# Shaping a minibinder against GTP cyclohydrolase

The binder covers a largely helical patch of a bacterial GTP cyclohydrolase, where two neighbouring phenylalanines and an alanine lie among acidic and basic side chains.

Target sequence: MFIIELSYIRPLDEIDFFMKAHLDFLESQYQQNRFIASGRKVPRNGGIILARADSRETIEQIVALDPFVKNKVAQATIIEFNPTMTLPGFDNLKEPACR

The binder is a helical protein of 93 residues that faces this patch mainly with helices 3 and 4.

Starting sequence: GPQLERDIAQAKRLLRQMLAILLELPPGASEELKAEFQERLAPLAKELVEIMERNGGSERFRRELMAVLREIKAKASPEQYQLFTDAVGKALN

This is the structural model for those sequences.
């Protein structure tokens, strides 16, 4: 499982210009069951995305499609982790990424 | 350089053409009319995004682009501006 941290590297008015395209990118990835959850960082200097993919290479390719990354208004940091503990009812998060 | 100047000038032309189209949209336009406007905006938005993609590393290009984008946001109604951001957002994806 992966954490994608997006860190803004441009002023917020430039981020806001690309925001619609970024949200459409997120929606596409949610529809493909690749993204699990996402949200704005506090303070508002970026975002966090919780994702599943079959490899780190796949997640790097997906992140490169993000309009924020393509247009150089954010940088991505990718952290891989193994979910070994979850709340009851979330045990599917411990399963391997999709085949 | 001379290519950067041409790209800035063309990006500004495209943005001003898109603004002229947006300002024709009447208040409360139907979804059918908005779709017609989207068809007019789409090729301009596509060309604009191509220019933006090749100039993304230029601080001068970004500054010049943002100045015109702020002008569009100031002159367009909220409904007109939504149409603009929809067209550009589609081209960016």
């Amino acid at each position: 499982m992966f954490i994608i941290e997006l860190s803004y590297i441009r002023p917020l008015d430039e981020i806001d210009f690309f925001m619609k395209a970024h949200l459409d990118f997120l929606e596409s990835q949610y529809q493909q069951n690749r993204f699990i959850a996402s949200g704005r960082k506090v303070p508002r200097n970026g975002g966090i995305i919780l994702a599943r993919a079959d490899s780190r290479e796949t997640i790097e390719q997906i992140v490169a499609l993000d309009p924020f990354v393509k247009n150089k208004v954010a940088q991505a940091t990718i952290i891989e982790f193994n979910p070994t503990m979850t709340l009851p009812g979330f045990d599917n998060l411990k399963e391997p990424a999709c085949r | 350089g001379p290519q950067l100047e041409r790209d800035i000038a063309q990006a500004k032309r495209l943005l001003r053409q898109m603004l002229a189209i947006l300002l024709e949209l009447p208040p409360g336009a139907s979804e059918e009319l908005k779709a017609e406007f989207q068809e007019r905006l789409a090729p301009l938005a596509k060309e604009l995004v191509e220019i933006m993609e090749r100039n993304g590393g230029s601080e001068r290009f970004r500054r010049e682009l943002m100045a015109v984008l702020r002008e569009i946001k100031a002159k367009a109604s909220p409904e007109q501006y939504q149409l603009f951001t929809d067209a550009v957002g589609k081209a960016l994806n």

Every structure and outcome here is computed, and none comes from a binding experiment. Each variant is built on the best design so far and compared with it, and mutations always refer to binder residues.

## 1. L69->V

Binder L69, in helix 3, rests against target F17. What happens if it shrinks to valine?

Prediction: The mutation is expected to enhance affinity, and it is carried forward. V69 still touches F17, and binder M66 now reaches that ring too. The shorter side chain may let the helix settle more closely around it.

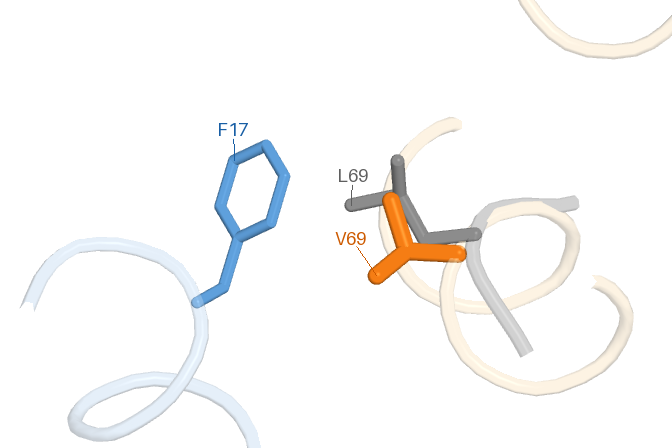
L69->V beside target F17, with the old side chain in gray, the new one in orange and target residues in blue. Here and below, any dashes link polar atoms that lie close in one sampled model; a bond that most other predictions lack is treated as absent in the text.

## 2. Q17->R/M66->F

Binder Q17, in helix 1, has no stable contact with the target, while M66, in helix 3, lies against target E14 and F17. What do arginine and phenylalanine do in their places?

Prediction: Affinity is expected to stay about the same, and neither mutation is kept. R17 makes no lasting contact, and F66 adds target F18 to methionine's partners. An extra contact need not bring an advantage.

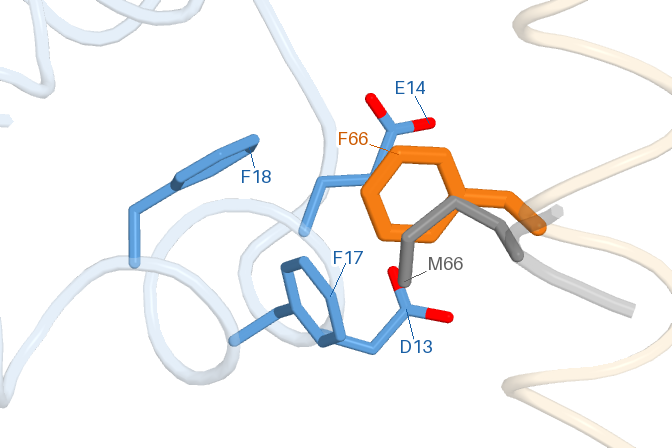
M66->F with target D13, E14, F17 and F18.

## 3. M52->L

From helix 2, binder M52 touches target F17 and F18. How does leucine compare?

Prediction: Little change in affinity is expected, so M52 stays. L52 touches only F18, while binder L65 picks up F17, perhaps compensating.

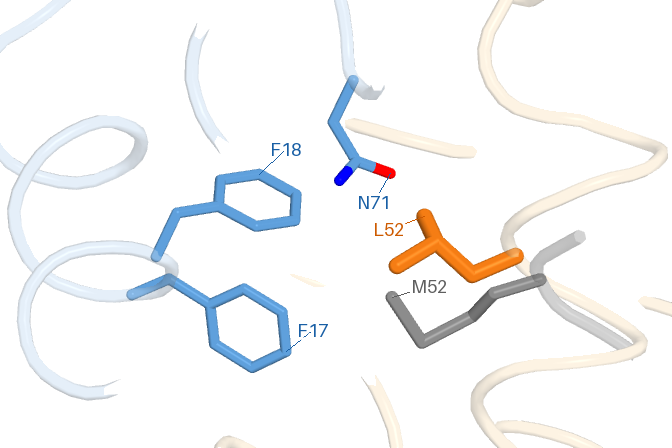
M52->L with target F17, F18 and N71.

## 4. R62->Y/L92->D

Binder R62, in helix 3, forms a salt bridge with target E14 and lies against the like-charged target R10. Binder L92, in helix 4, covers target F18 and A21. What follows if they become tyrosine and aspartate?

Prediction: This variant is expected to be a far weaker binder. Y62 meets F18 and hydrogen-bonds to target N71, while D92 turns to target P67, K70 and N71. Binder E59 loses its salt bridge to R10. The new polar contacts probably cannot repay the lost bridges and leucine packing, though the two mutations' shares are unknown.

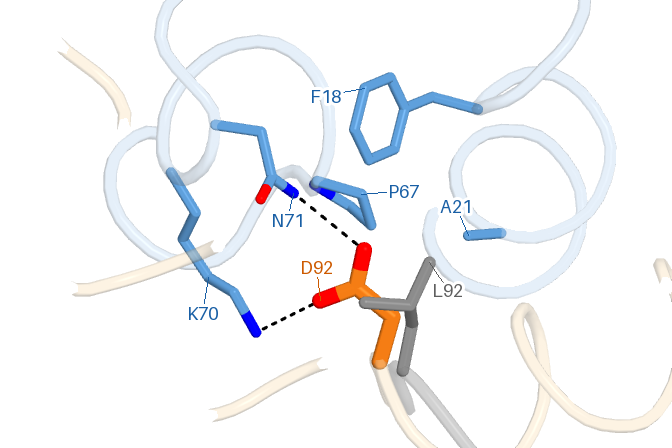
L92->D with target F18, A21, P67, K70 and N71.

## 5. R62->D

Binder R62 sits near both the positive R10 and the negative E14 of the target. What if its charge is reversed?

Prediction: The reversal is expected to reduce affinity. D62 finds no steady partner, and the bridge from binder E59 to R10 disappears. Aspartate is probably too short to exploit R10, and it cannot pair with E14.

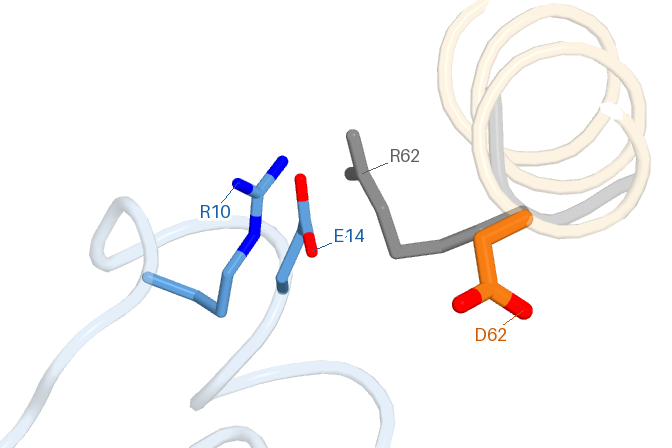
R62->D with target R10 and E14.

## 6. V69->F

Binder V69 touches target F17. How does an aromatic ring fare there?

Prediction: The result is a predicted loss of affinity. F69 still contacts F17, so the partner is unchanged. Since valine outranks both leucine and phenylalanine, the space probably suits a compact side chain.

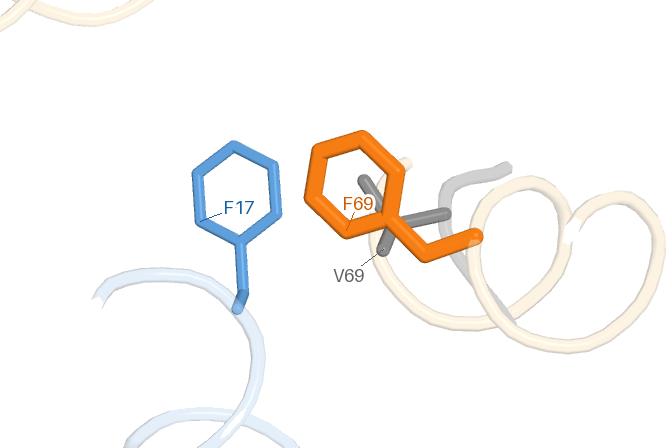
V69->F with target F17.

## 7. R62->N

Suppose binder R62, with its contacts to target R10 and E14, becomes a neutral asparagine. Which way does the design move?

Prediction: A weaker binder is expected. N62 holds no stable contact with the target. Any relief from repulsion by R10 seems to count for less than arginine's reach and its bridge to E14.

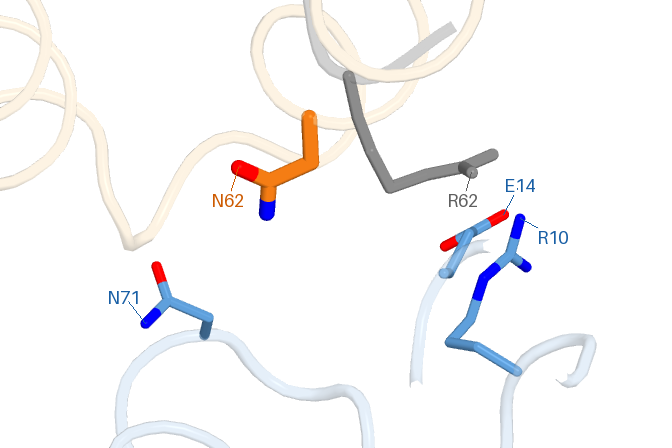
R62->N with target R10, E14 and N71.

## 8. R62->L/N93->Y

Binder R62 pairs with target E14, and N93, at the binder's tail, hydrogen-bonds to the backbone of target A21. What comes of leucine and tyrosine here?

Prediction: Together they are expected to reduce affinity. L62 touches target R10 and F18, Y93 spreads over target A21, D24, F25 and S28, and the backbone of binder G57 hydrogen-bonds to target K72. Losing the E14 bridge may outweigh all this, as the other replacements of R62 suggest, but Y93 is not tested alone.

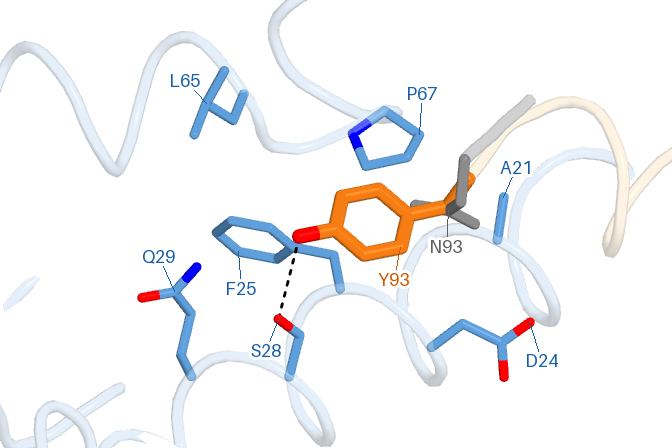
N93->Y with target A21, D24, F25, S28, Q29, L65 and P67.

## 9. M66->A

Binder M66 stretches across target E14 and F17. What happens when it is trimmed to alanine?

Prediction: The predicted loss of affinity is large. The binder can no longer be placed reliably on the target, so its contacts cannot be read. A methyl group probably leaves a gap in the middle of the interface.

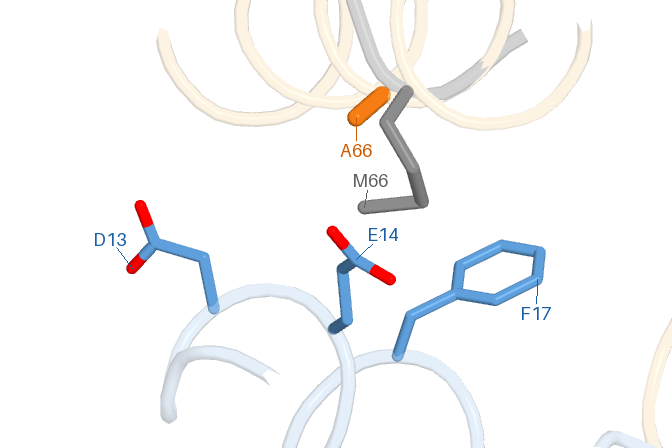
M66->A with target D13, E14 and F17.

## 10. M66->L

Leucine is close to methionine in size. How does it serve at binder position 66, against target E14 and F17?

Prediction: This variant is expected to be a weaker binder. L66 touches the same residues, so the contacts do not explain the result. Shape may matter, with branched leucine fitting less well than a flexible methionine or a flat ring.

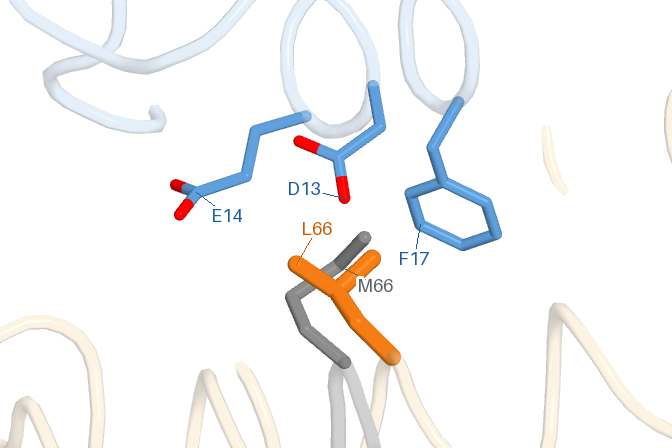
M66->L with target D13, E14 and F17.

## 11. G89->A

Binder G89, in helix 4, only grazes target A21. What does adding a methyl group do?

Prediction: It brings a predicted gain in affinity, and A89 joins V69 in the best design so far. Alanine nestles against target K20 and A21. It probably fills a small gap, and it may also steady the helix.

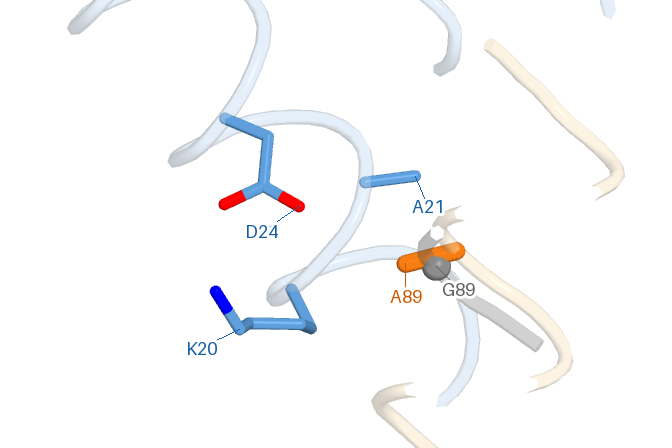
G89->A with target K20, A21 and D24.

## 12. A89->D

Binder A89 now sits against target A21 and the positively charged K20. What would aspartate do there?

Prediction: It is expected to reduce affinity sharply. No trustworthy bound arrangement emerges. The spot is probably too tight for a carboxylate, which is costly to strip of water even near a lysine.

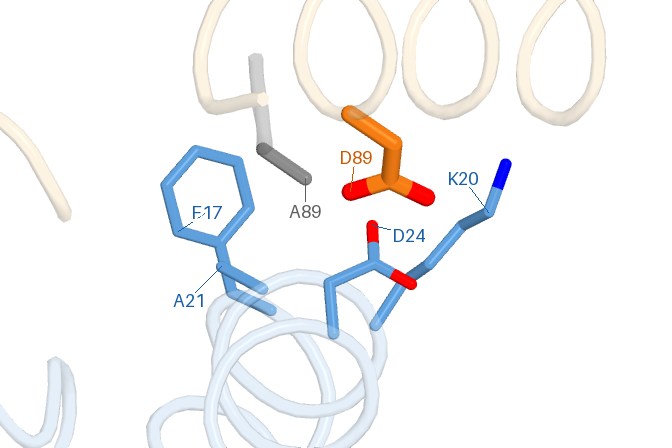
A89->D with target F17, K20, A21 and D24.

## 13. Q82->E

Binder Q82, in helix 4, just brushes target K20. Does a negative charge make a difference?

Prediction: Predicted affinity is essentially unchanged, and Q82 stays. E82 forms no lasting contact, perhaps because it remains in the solvent at the edge of the site.

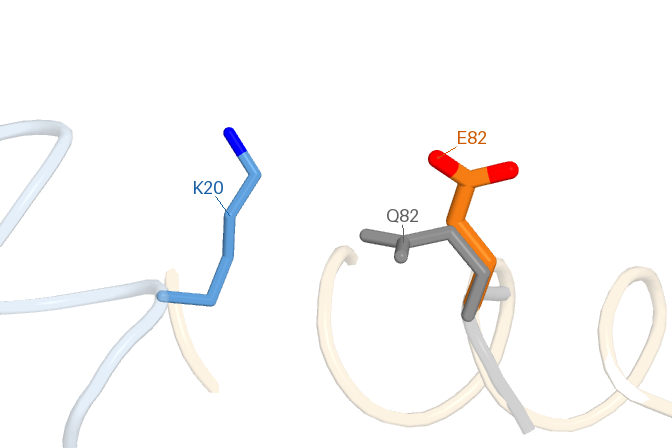
Q82->E with target K20.

## 14. R70->K/F84->L

Binder R70, in helix 3, forms a salt bridge with target D13, and F84, in helix 4, leans on target F17. What if they become lysine and leucine?

Prediction: A much weaker binder is expected. K70 and L84 hardly reach those partners. Binder R62 presses on target R10 and loses a hydrogen bond to the backbone of target N71, while binder M66 loses touch with D13. Both replacements may be too short, though neither is tested separately.

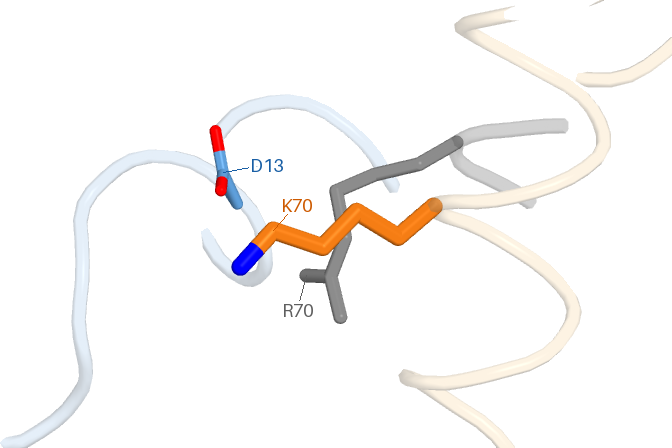
R70->K with target D13.

## 15. G57->D/L65->R

Binder G57, in a loop, has no steady partner, and L65, in helix 3, only skims target F17. What happens when both take on a charge?

Prediction: The pair is expected to enhance affinity, and both mutations are kept. D57 forms a salt bridge with target K72, while R65 bridges to target E14 and lies along F17 and F18. Arginine plausibly suits this boundary, offering a hydrocarbon stem to the rings and a charged tip to the acid. Either mutation, or both, could supply the gain.

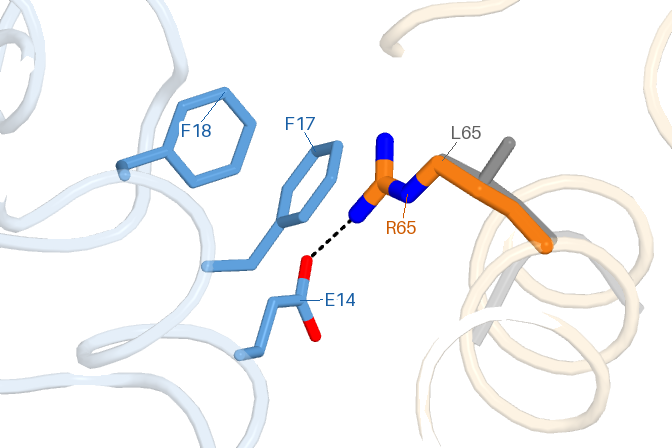
L65->R with target E14, F17 and F18.

## 16. L15->M/R65->M

Binder L15, in helix 1, makes no stable target contact, whereas R65 engages target E14, F17 and F18. How does methionine do at both positions?

Prediction: The outcome is a predicted loss of affinity. M15 finds no partner, and M65 retains only F17. The missing contacts with E14 and F18 are the likeliest cause, although an effect of M15 cannot be excluded.

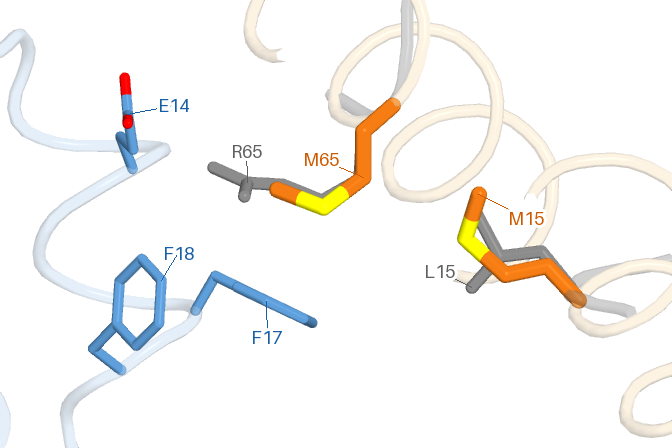
L15->M/R65->M with target E14, F17 and F18.

## The best design overall

Variant 15 is the best overall, carrying G57->D/L65->R/L69->V/G89->A. It is expected to be a far stronger binder than the starting design, and its interface is modelled with confidence.

Final sequence: GPQLERDIAQAKRLLRQMLAILLELPPGASEELKAEFQERLAPLAKELVEIMERNGDSERFRRERMAVVREIKAKASPEQYQLFTDAVAKALN

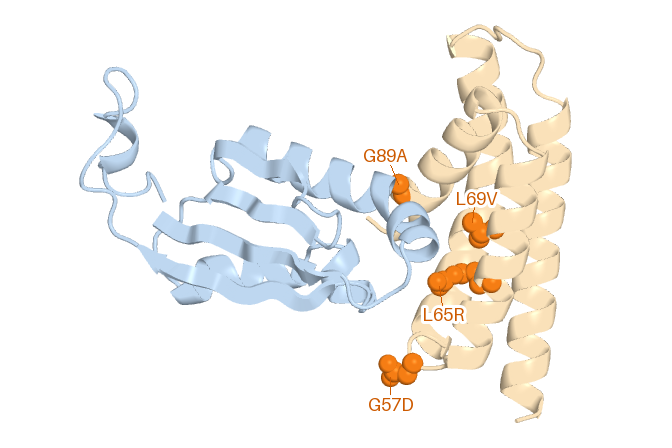
The whole final complex, with the target in pale blue, the binder in pale orange and the side chains that differ from the start as orange spheres.

## What this target wants from a binder

The predictions favor a hydrophobic cover over target F17, F18 and A21, supplied by binder M52, M66, V69, F84, V88, A89 and L92. Fit matters within it: compact valine at 69, alanine at 89 and methionine at 66, where phenylalanine also appears tolerated. Position 52 accepts methionine or leucine.

Around that core, they favor complementary charges with enough reach. Binder R62 and R65 pair with target E14, binder R70 with target D13, binder E59 with target R10, and binder D57 with target K72.

In the binder, the predictions argue against replacing R62, using alanine or leucine at 66, adding bulk at 69 or placing aspartate at 89. With less certainty, because the mutations come in pairs, they also discourage shortening R70 and F84, putting aspartate at 92 and removing the charge at 65.